# Mutating an antibody Fv against a Roseovarius LprI-like protein

The binder covered a mostly helical surface on a lysozyme inhibitor LprI-like N-terminal domain-containing protein from Roseovarius. There, isoleucine, methionine and tyrosine side chains lay among charged arginines and glutamates. All structures and binding outcomes here were predicted by a model, and none was measured in an assay.

Target sequence: MTRFTLFLALTFGLATAAPADTIETEVQRVDEIVAMYLDAAMKFAHEIDTITGETTAVPALEASQTAWLAYRDAQCAFLATTFAGDPGTDMAVGACKMNLGEDRARELAKFIR

Starting Fv: VH: QVQLVQSGAEVKKPGSSVKVSCKASGYISDEYYIHWVRQAPGQGLEWMGVIFPEIDYIDYNQRFKGRVTITADESTSTAYMELSSLRSEDTAVYYCARRDVFELDKQYWGQGTLVTVSS VL: DIVMTQTPLSLSVTPGQPASISCRSSRSHTGDYSNLYLHWYLQKPGQSPQLLIYKASKRYIGVPDRFSGSGSGTDFTLKISRVEAEDVGVYYCSQYRSFLLTFGQGTKLEIK

Predicted starting complex, target first:
Amino acid sequence: MTRFTLFLALTFGLATAAPADTIETEVQRVDEIVAMYLDAAMKFAHEIDTITGETTAVPALEASQTAWLAYRDAQCAFLATTFAGDPGTDMAVGACKMNLGEDRARELAKFIR
Amino acid sequence: QVQLVQSGAEVKKPGSSVKVSCKASGYISDEYYIHWVRQAPGQGLEWMGVIFPEIDYIDYNQRFKGRVTITADESTSTAYMELSSLRSEDTAVYYCARRDVFELDKQYWGQGTLVTVSS
Amino acid sequence: DIVMTQTPLSLSVTPGQPASISCRSSRSHTGDYSNLYLHWYLQKPGQSPQLLIYKASKRYIGVPDRFSGSGSGTDFTLKISRVEAEDVGVYYCSQYRSFLLTFGQGTKLEIK
Repeated sequence: MTRFTLFLALTFGLATAAPADTIETEVQRVDEIVAMYLDAAMKFAHEIDTITGETTAVPALEASQTAWLAYRDAQCAFLATTFAGDPGTDMAVGACKMNLGEDRARELAKFIR
Repeated sequence: QVQLVQSGAEVKKPGSSVKVSCKASGYISDEYYIHWVRQAPGQGLEWMGVIFPEIDYIDYNQRFKGRVTITADESTSTAYMELSSLRSEDTAVYYCARRDVFELDKQYWGQGTLVTVSS
Repeated sequence: DIVMTQTPLSLSVTPGQPASISCRSSRSHTGDYSNLYLHWYLQKPGQSPQLLIYKASKRYIGVPDRFSGSGSGTDFTLKISRVEAEDVGVYYCSQYRSFLLTFGQGTKLEIK
């Protein structure tokens, strides 16, 4: 299960002195949003399996999300290599993850309706 | 740009209900929250609840003990807040605030709706 | 449940002088996110609240550079380097998270 909602619930107690404007915290915020969309899409996957009497939609959505996360990390890792150690690399990688996360949320939304 | 237009001022008796509307024009995405916030005369801002229509998520400030109902009609780009069992303490200006899910600086406020509760 | 405490609740400032408003949030178990959701609003007389500073330190478009925000964790500050007549109104800090919106009590700024 790749539920980002549980991940967010487990992050309490983090140090309060961390800079708020770091790209990593912006990525975490987008991860929270993707987790909200995934949770909603999972509800529809559960409804599908209930209606059909099968156990296929839920595992397929889980596998889809797992594959998407692997794709996101790999794509943004490749982007990082194109910066050749430039000081802006972390910002570019973070923006990459945020943009792909936004795209994923919109894709998941199609299954909620 | 997105603009939020709220329904007009209302005068209500204690024990009745009020339903305030908030219509968005220039609507550009489905990824938004609508918050409802009120302000009693001479007082600060008080959060009442939120709706995220795209994922069908709604939550309320427990201070209102189930008296508030928030809904949205995406076909008309209109959100609603209904407050029941009105008391004189509910006299306030009621605001809707729309925020983009992803871009924190994309926030919009309605003009406010005065609700006066008096006998 | 986050409580936002502003100090002072009222300011009277001679034009051209600086002003400073503090906002303290109760401890949150998501403390590393507090700056992302910490915003400042100005409510001018008779108007809806308007975004002034977002993510603790970023000026909203069109906001003069005499406004600045700072802080982290539980303690945040809004500064006006030189107060002008157009700055009168009530300033609110807020935590504006996805599903939670909490405001401080407000700080009324007046011109002396």

HC and LC mark the binder's heavy and light chains, each numbered sequentially. Every variant was built on, and compared with, the best design so far, called the template.

## Variant 1: HC Y to K at position 57

With lysine at HC 57, predicted engagement with the target intensified. The tyrosine had made no stable contact, and the lysine only grazed target M36, while LC Y33 gained packing against target T25. These small changes did not clearly explain the gain. The variant became the template.

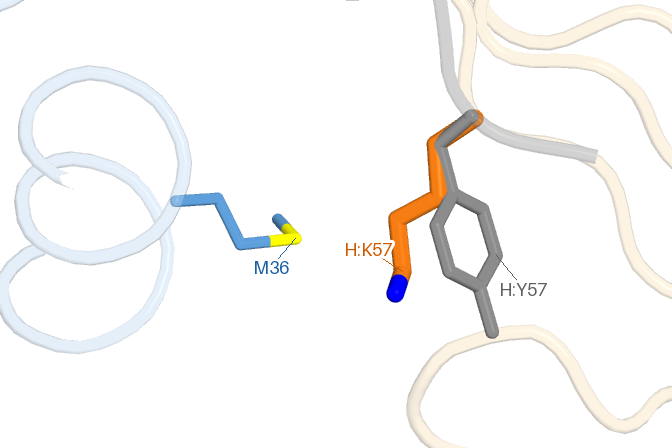
HC Y to K at position 57 near target M36, with the old side chain gray, the new one orange and target residues blue. Here and below, any dashes link polar atoms that lie close in one sampled model; the discussion ignores those that don't recur across predictions.

## Variant 2: HC F to L at position 102

Relative to the template, this leucine seemed to strongly disfavor complex formation in the model. HC F102 had rested against target I33 and E102, its backbone hydrogen-bonded to target R29. The variant could not be placed reliably, perhaps because leucine lacks the ring's broad packing face.

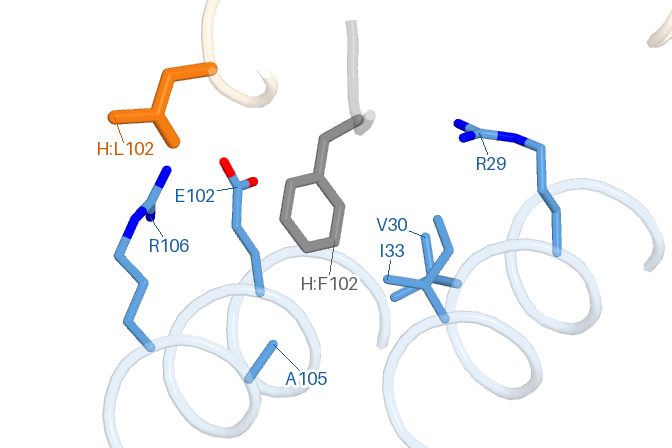
HC F to L at position 102, overlaid on the template pose near target R29, I33 and E102.

## Variant 3: HC E to Y at position 31, F to Y at 52, L to G at 104; LC L to N at 36

This variant was predicted to bind far worse. In the template, HC E31 had formed a salt bridge with target R106, HC F52 had touched target Y37, and both leucines had leaned on target R29. No dependable pose emerged, and the loss could not be assigned to one mutation.

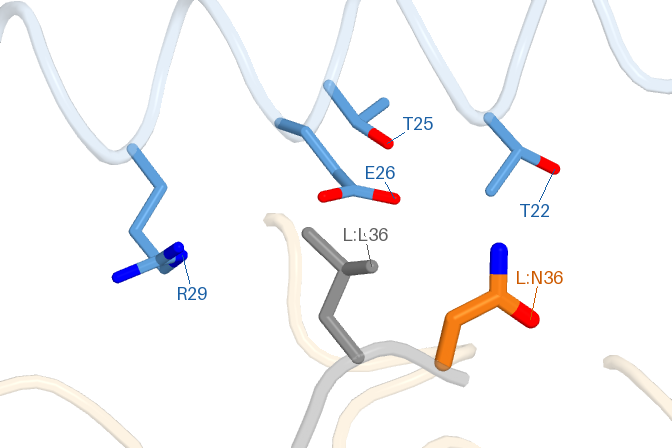
LC L to N at position 36, overlaid on the template pose near target T25, E26 and R29.

## Variant 4: HC F to L at position 52

According to the structural model, leucine at HC 52 left binding about unchanged. The phenylalanine had contacted target Y37; in a shifted pose, the leucine reached both Y37 and M36. An aromatic ring therefore seemed dispensable here, but the mutation was not kept.

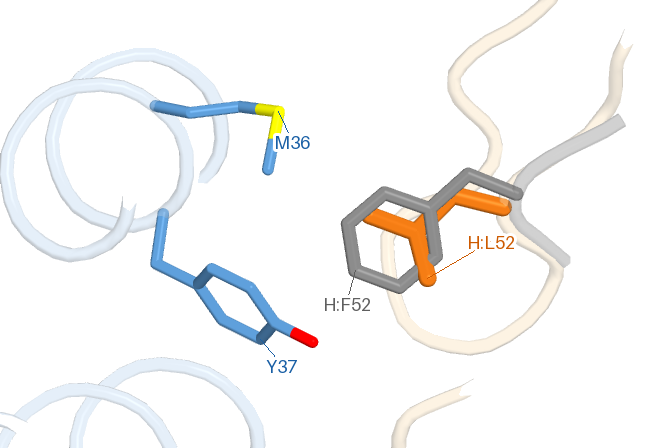
HC F to L at position 52, with target M36 and Y37.

## Variant 5: LC Y to D at position 33, Y to P at 96

A quick pass on this pair: predicted to be roughly binding-neutral. LC Y33 had touched target T25 and hydrogen-bonded to Q28, whereas the aspartate held no lasting contact. LC 96 had none before or after. The pose moved and LC L36 also lost target T25, suggesting these contacts were expendable. The template stayed.

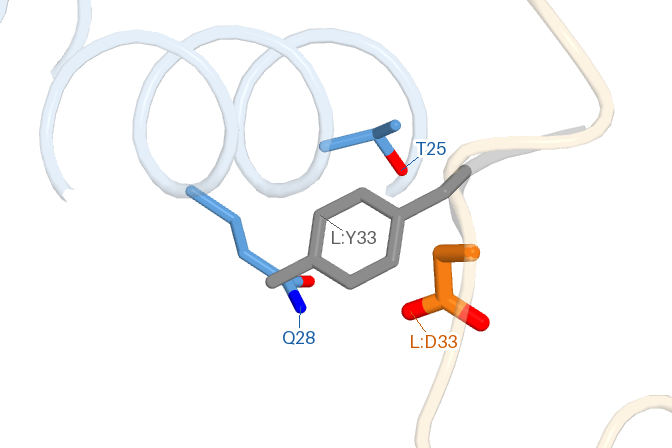
LC Y to D at position 33 near target T25 and Q28, with the old binder overlaid on the new pose.

## Variant 6: HC F to Y at position 102

With tyrosine at HC 102, predicted engagement faded sharply. No reliable pose replaced the phenylalanine's fit against target I33 and E102. Tyrosine adds only a hydroxyl, so, taken with the leucine result, the site appeared selective for both shape and nonpolar character.

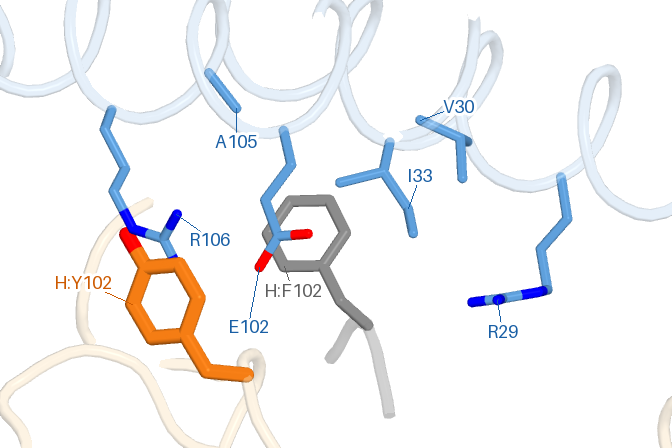
HC F to Y at position 102, overlaid on the template pose near target R29, I33 and E102.

## Variant 7: HC I to W at position 55

Compared with the template, this tryptophan was predicted to disfavor the complex heavily. HC I55 had nestled against target M36, Y37 and A40. The double ring may have been too bulky for that helical patch, though the variant's pose was too uncertain to confirm it.

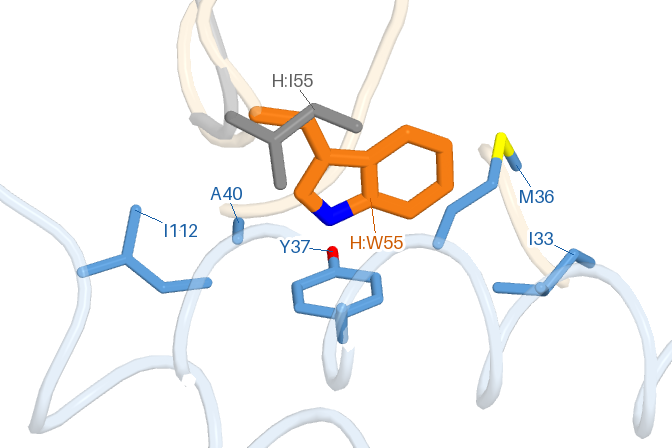
HC I to W at position 55, overlaid on the template pose near target M36, Y37 and A40.

## Variant 8: HC I to Y at position 55

The tyrosine variant was expected to bind much worse. It too lacked a trustworthy pose. Both aromatic replacements had fared poorly, suggesting that the patch at target M36, Y37 and A40 preferred a compact aliphatic side chain.

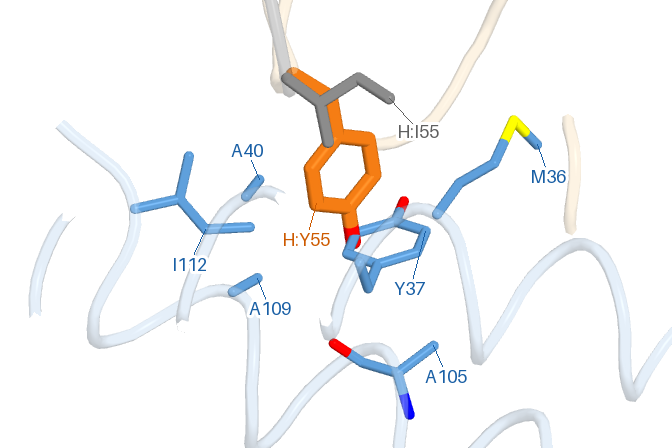
HC I to Y at position 55, overlaid on the template pose near target M36, Y37 and A40.

## Variant 9: HC E to V at position 54, D to G at 56

According to the model, these two CDR-H2 mutations increased binding. HC E54 had hydrogen-bonded to target Y37 and packed against Y37 and A109; valine kept only the Y37 packing. HC 56 made no stable contact in either form.

As the pose shifted, HC E31 took over hydrogen bonding to target Y37 and HC F102 reached target A105, while LC Y33 lost its contact with target T25 and its bond to Q28. A smaller nonpolar residue or a more flexible loop may have let the Fv settle better. Both mutations entered the template.

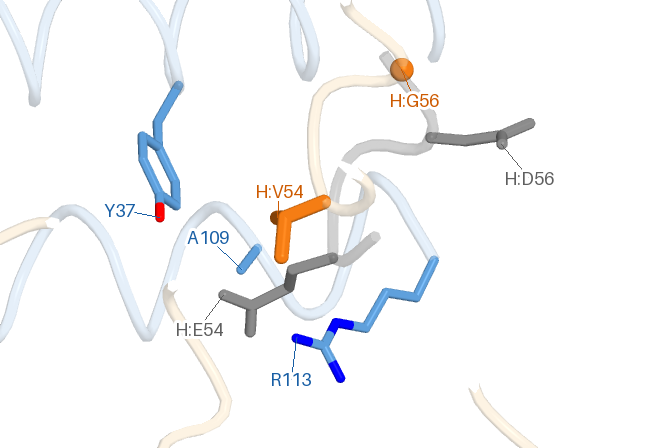
HC E to V at position 54 and D to G at 56, with target Y37, A109 and R113.

## Variant 10: HC F to I at position 52; LC F to D at 99

A quick pass on these two: they seemed to hurt predicted binding. HC 52 traded target Y37 for M36, while LC 99 lost its hold on target M36. New packing elsewhere, including HC I55 against target I112, did not compensate. Aspartate is a poor partner for methionine, a plausible cause, although neither mutation was tested alone.

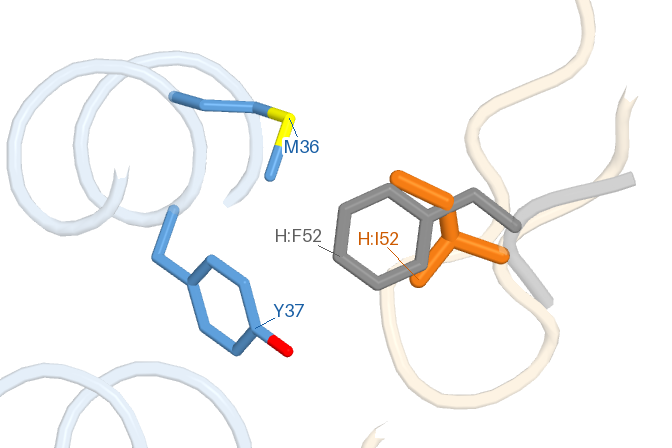
HC F to I at position 52, with target M36 and Y37.

## Variant 11: HC E to D at position 31; LC G to D at 31, Y to L at 33, S to A at 34

This variant was predicted to bind better. The shorter HC D31 kept the hydrogen bond to target Y37 and replaced packing on Y37 and R106 with a salt bridge to R106. LC L33 covered target Q28, R29 and E32 as the tyrosine had, without its hydrogen bond to E32. LC 31 and 34 still made no steady contact.

Elsewhere, LC R97 gained a salt bridge with target E32, and HC V101 lost a backbone bond to target R29. Better charge pairing may explain the gain, but no single mutation could be credited. All four were carried forward.

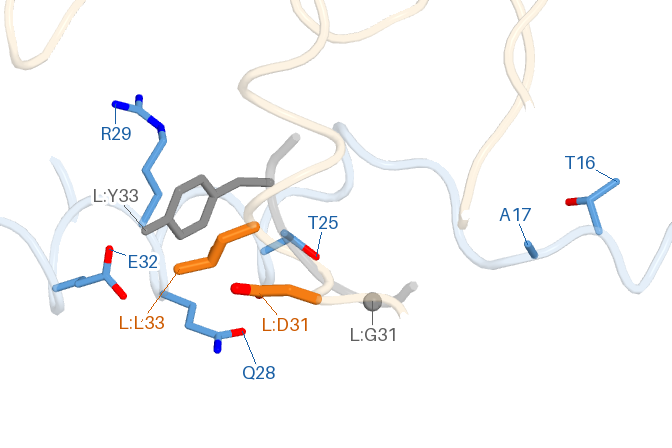
LC Y to L at position 33 and G to D at 31, with target residues including Q28, R29 and E32.

## Variant 12: HC F to V at position 52; LC L to H at 33

In the structural model, this pair greatly decreased binding. HC V52 lost the phenylalanine's contact with target Y37, and the pose moved. LC H33 hydrogen-bonded to target Q28 and E32 but no longer lay against R29. Valine may have been too short, or the polar bonds a poor exchange for leucine's packing.

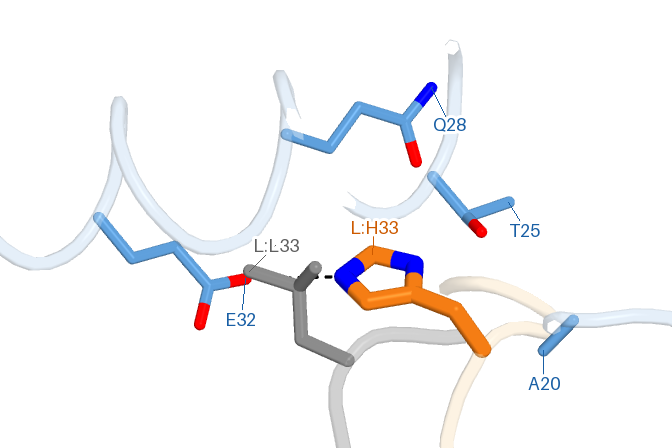
LC L to H at position 33 near target T25, Q28 and E32, with the old binder overlaid on the new pose.

## Variant 13: LC K to R at position 58

With arginine at LC 58, modelled engagement likely remained steady. Unlike the lysine, it formed a salt bridge with target D21, while LC L33 lost contact with target E32. A bridge to a loop residue may be worth little when water competes for both charges. The mutation was not kept.

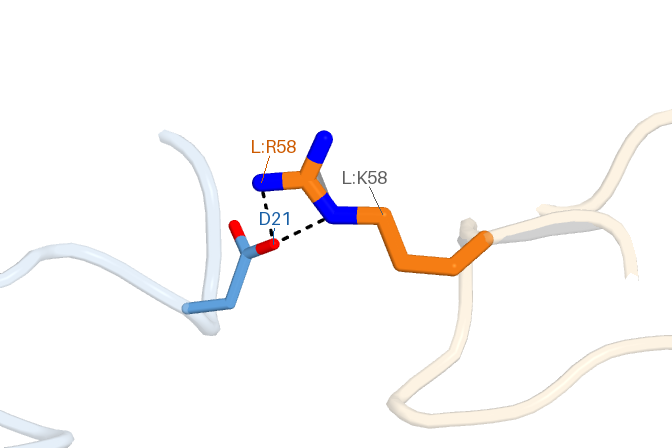
LC K to R at position 58, with target D21.

## Variant 14: HC V to F at position 54; LC D to N at 32, L to N at 36, S to A at 57

According to the model, these mutations sharply decreased binding. LC L36 had spanned target D21, T25, E26 and R29, but asparagine retained only R29. HC F54 reached beyond target Y37 to A109 and R113, while HC F52 slipped from Y37 to M36. LC 32 still just brushed target T25, and LC 57 stayed out of contact. Lost leucine packing or crowding around target Y37 could have been responsible.

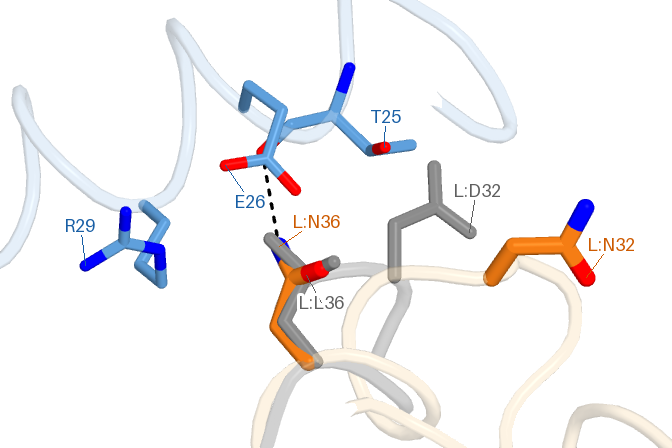
LC L to N at position 36 and D to N at 32 near target T25, E26 and R29, with the old binder overlaid on the new pose.

## Variant 15: HC F to K at position 102; LC L to M at 36

A quick pass on this combination: predicted to hurt binding badly. HC F102 had sat against target I33, E102 and A105, and LC L36 against target D21, T25, E26 and R29. The variant had no credible pose. Losing the ring fitted the earlier results at HC 102, though the methionine may have contributed.

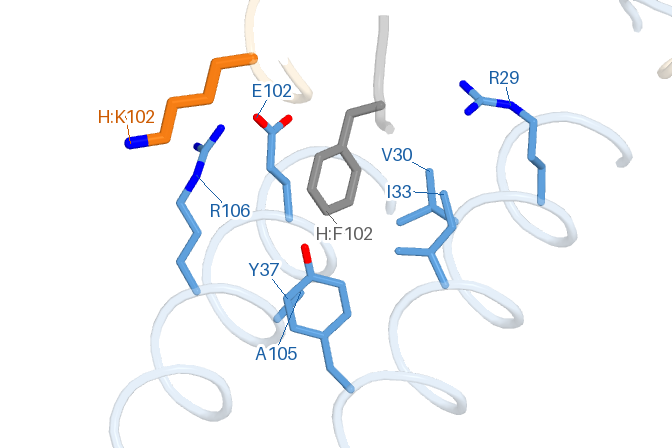
HC F to K at position 102, overlaid on the template pose near target I33, E102 and A105.

## Variant 16: HC F to L at position 52, F to Y at 102

This variant's predicted engagement fell steeply. The pose shifted, HC 52 lost target Y37, and HC 102 lost both its packing and its backbone bond to target R29. On an earlier template the leucine alone had been tolerated and the tyrosine had not, making tyrosine the likelier cause.

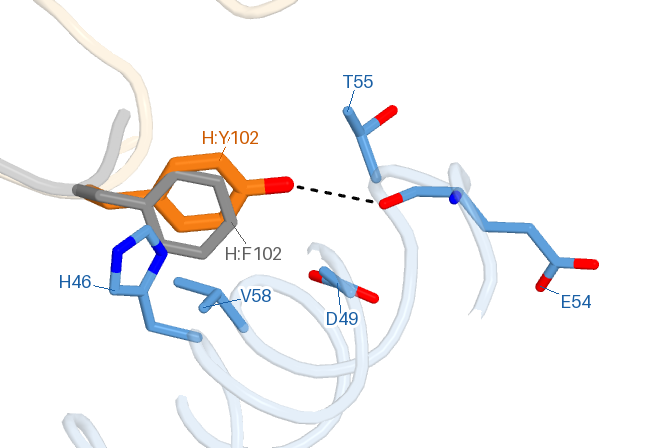
HC F to Y at position 102 with target H46, D49, E54, T55 and V58, the old binder overlaid on the new pose.

## The best design and what the target wants

Variant 11 was the best design, predicted to bind far better than the start. It carried HC D31, V54, G56 and K57, with LC D31, L33 and A34.

Final Fv: VH: QVQLVQSGAEVKKPGSSVKVSCKASGYISDDYYIHWVRQAPGQGLEWMGVIFPVIGKIDYNQRFKGRVTITADESTSTAYMELSSLRSEDTAVYYCARRDVFELDKQYWGQGTLVTVSS VL: DIVMTQTPLSLSVTPGQPASISCRSSRSHTDDLANLYLHWYLQKPGQSPQLLIYKASKRYIGVPDRFSGSGSGTDFTLKISRVEAEDVGVYYCSQYRSFLLTFGQGTKLEIK

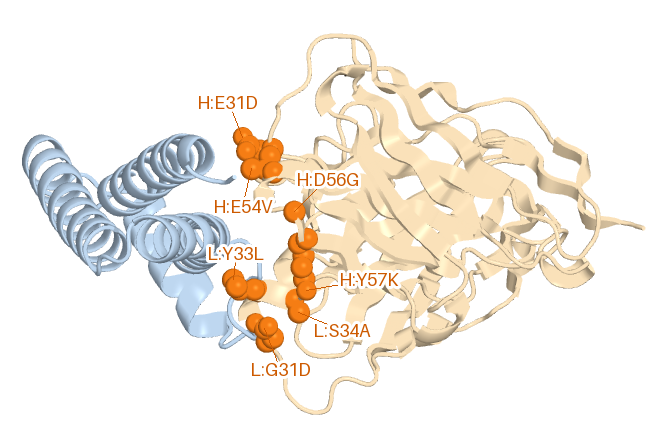
The final complex, with the target pale blue, the binder pale orange and side chains that differ from the start as orange spheres.

The predictions most clearly favored phenylalanine at HC 102, against target I33, E102 and A105, and compact isoleucine at HC 55, against target Y37 and A40. Beside target Y37, they accepted phenylalanine or leucine at HC 52.

Combined mutations gave weaker support for valine at HC 54, phenylalanine at LC 99 against target M36, and leucines at LC 33 and 36 around target R29. Complementary charges accompanied this packing: HC D31 and E74 paired with target R106 and R113, and LC K55 and R97 with target E26 and E32.

The predictions argued against leucine or tyrosine at HC 102 and large aromatics at HC 55. Less certainly, they disfavored lysine at HC 102, valine at HC 52, asparagine at LC 36 and aspartate at LC 99. An extra hydrogen bond or salt bridge did not guarantee better predicted binding, so preserving the fitted nonpolar contacts looked the safer priority.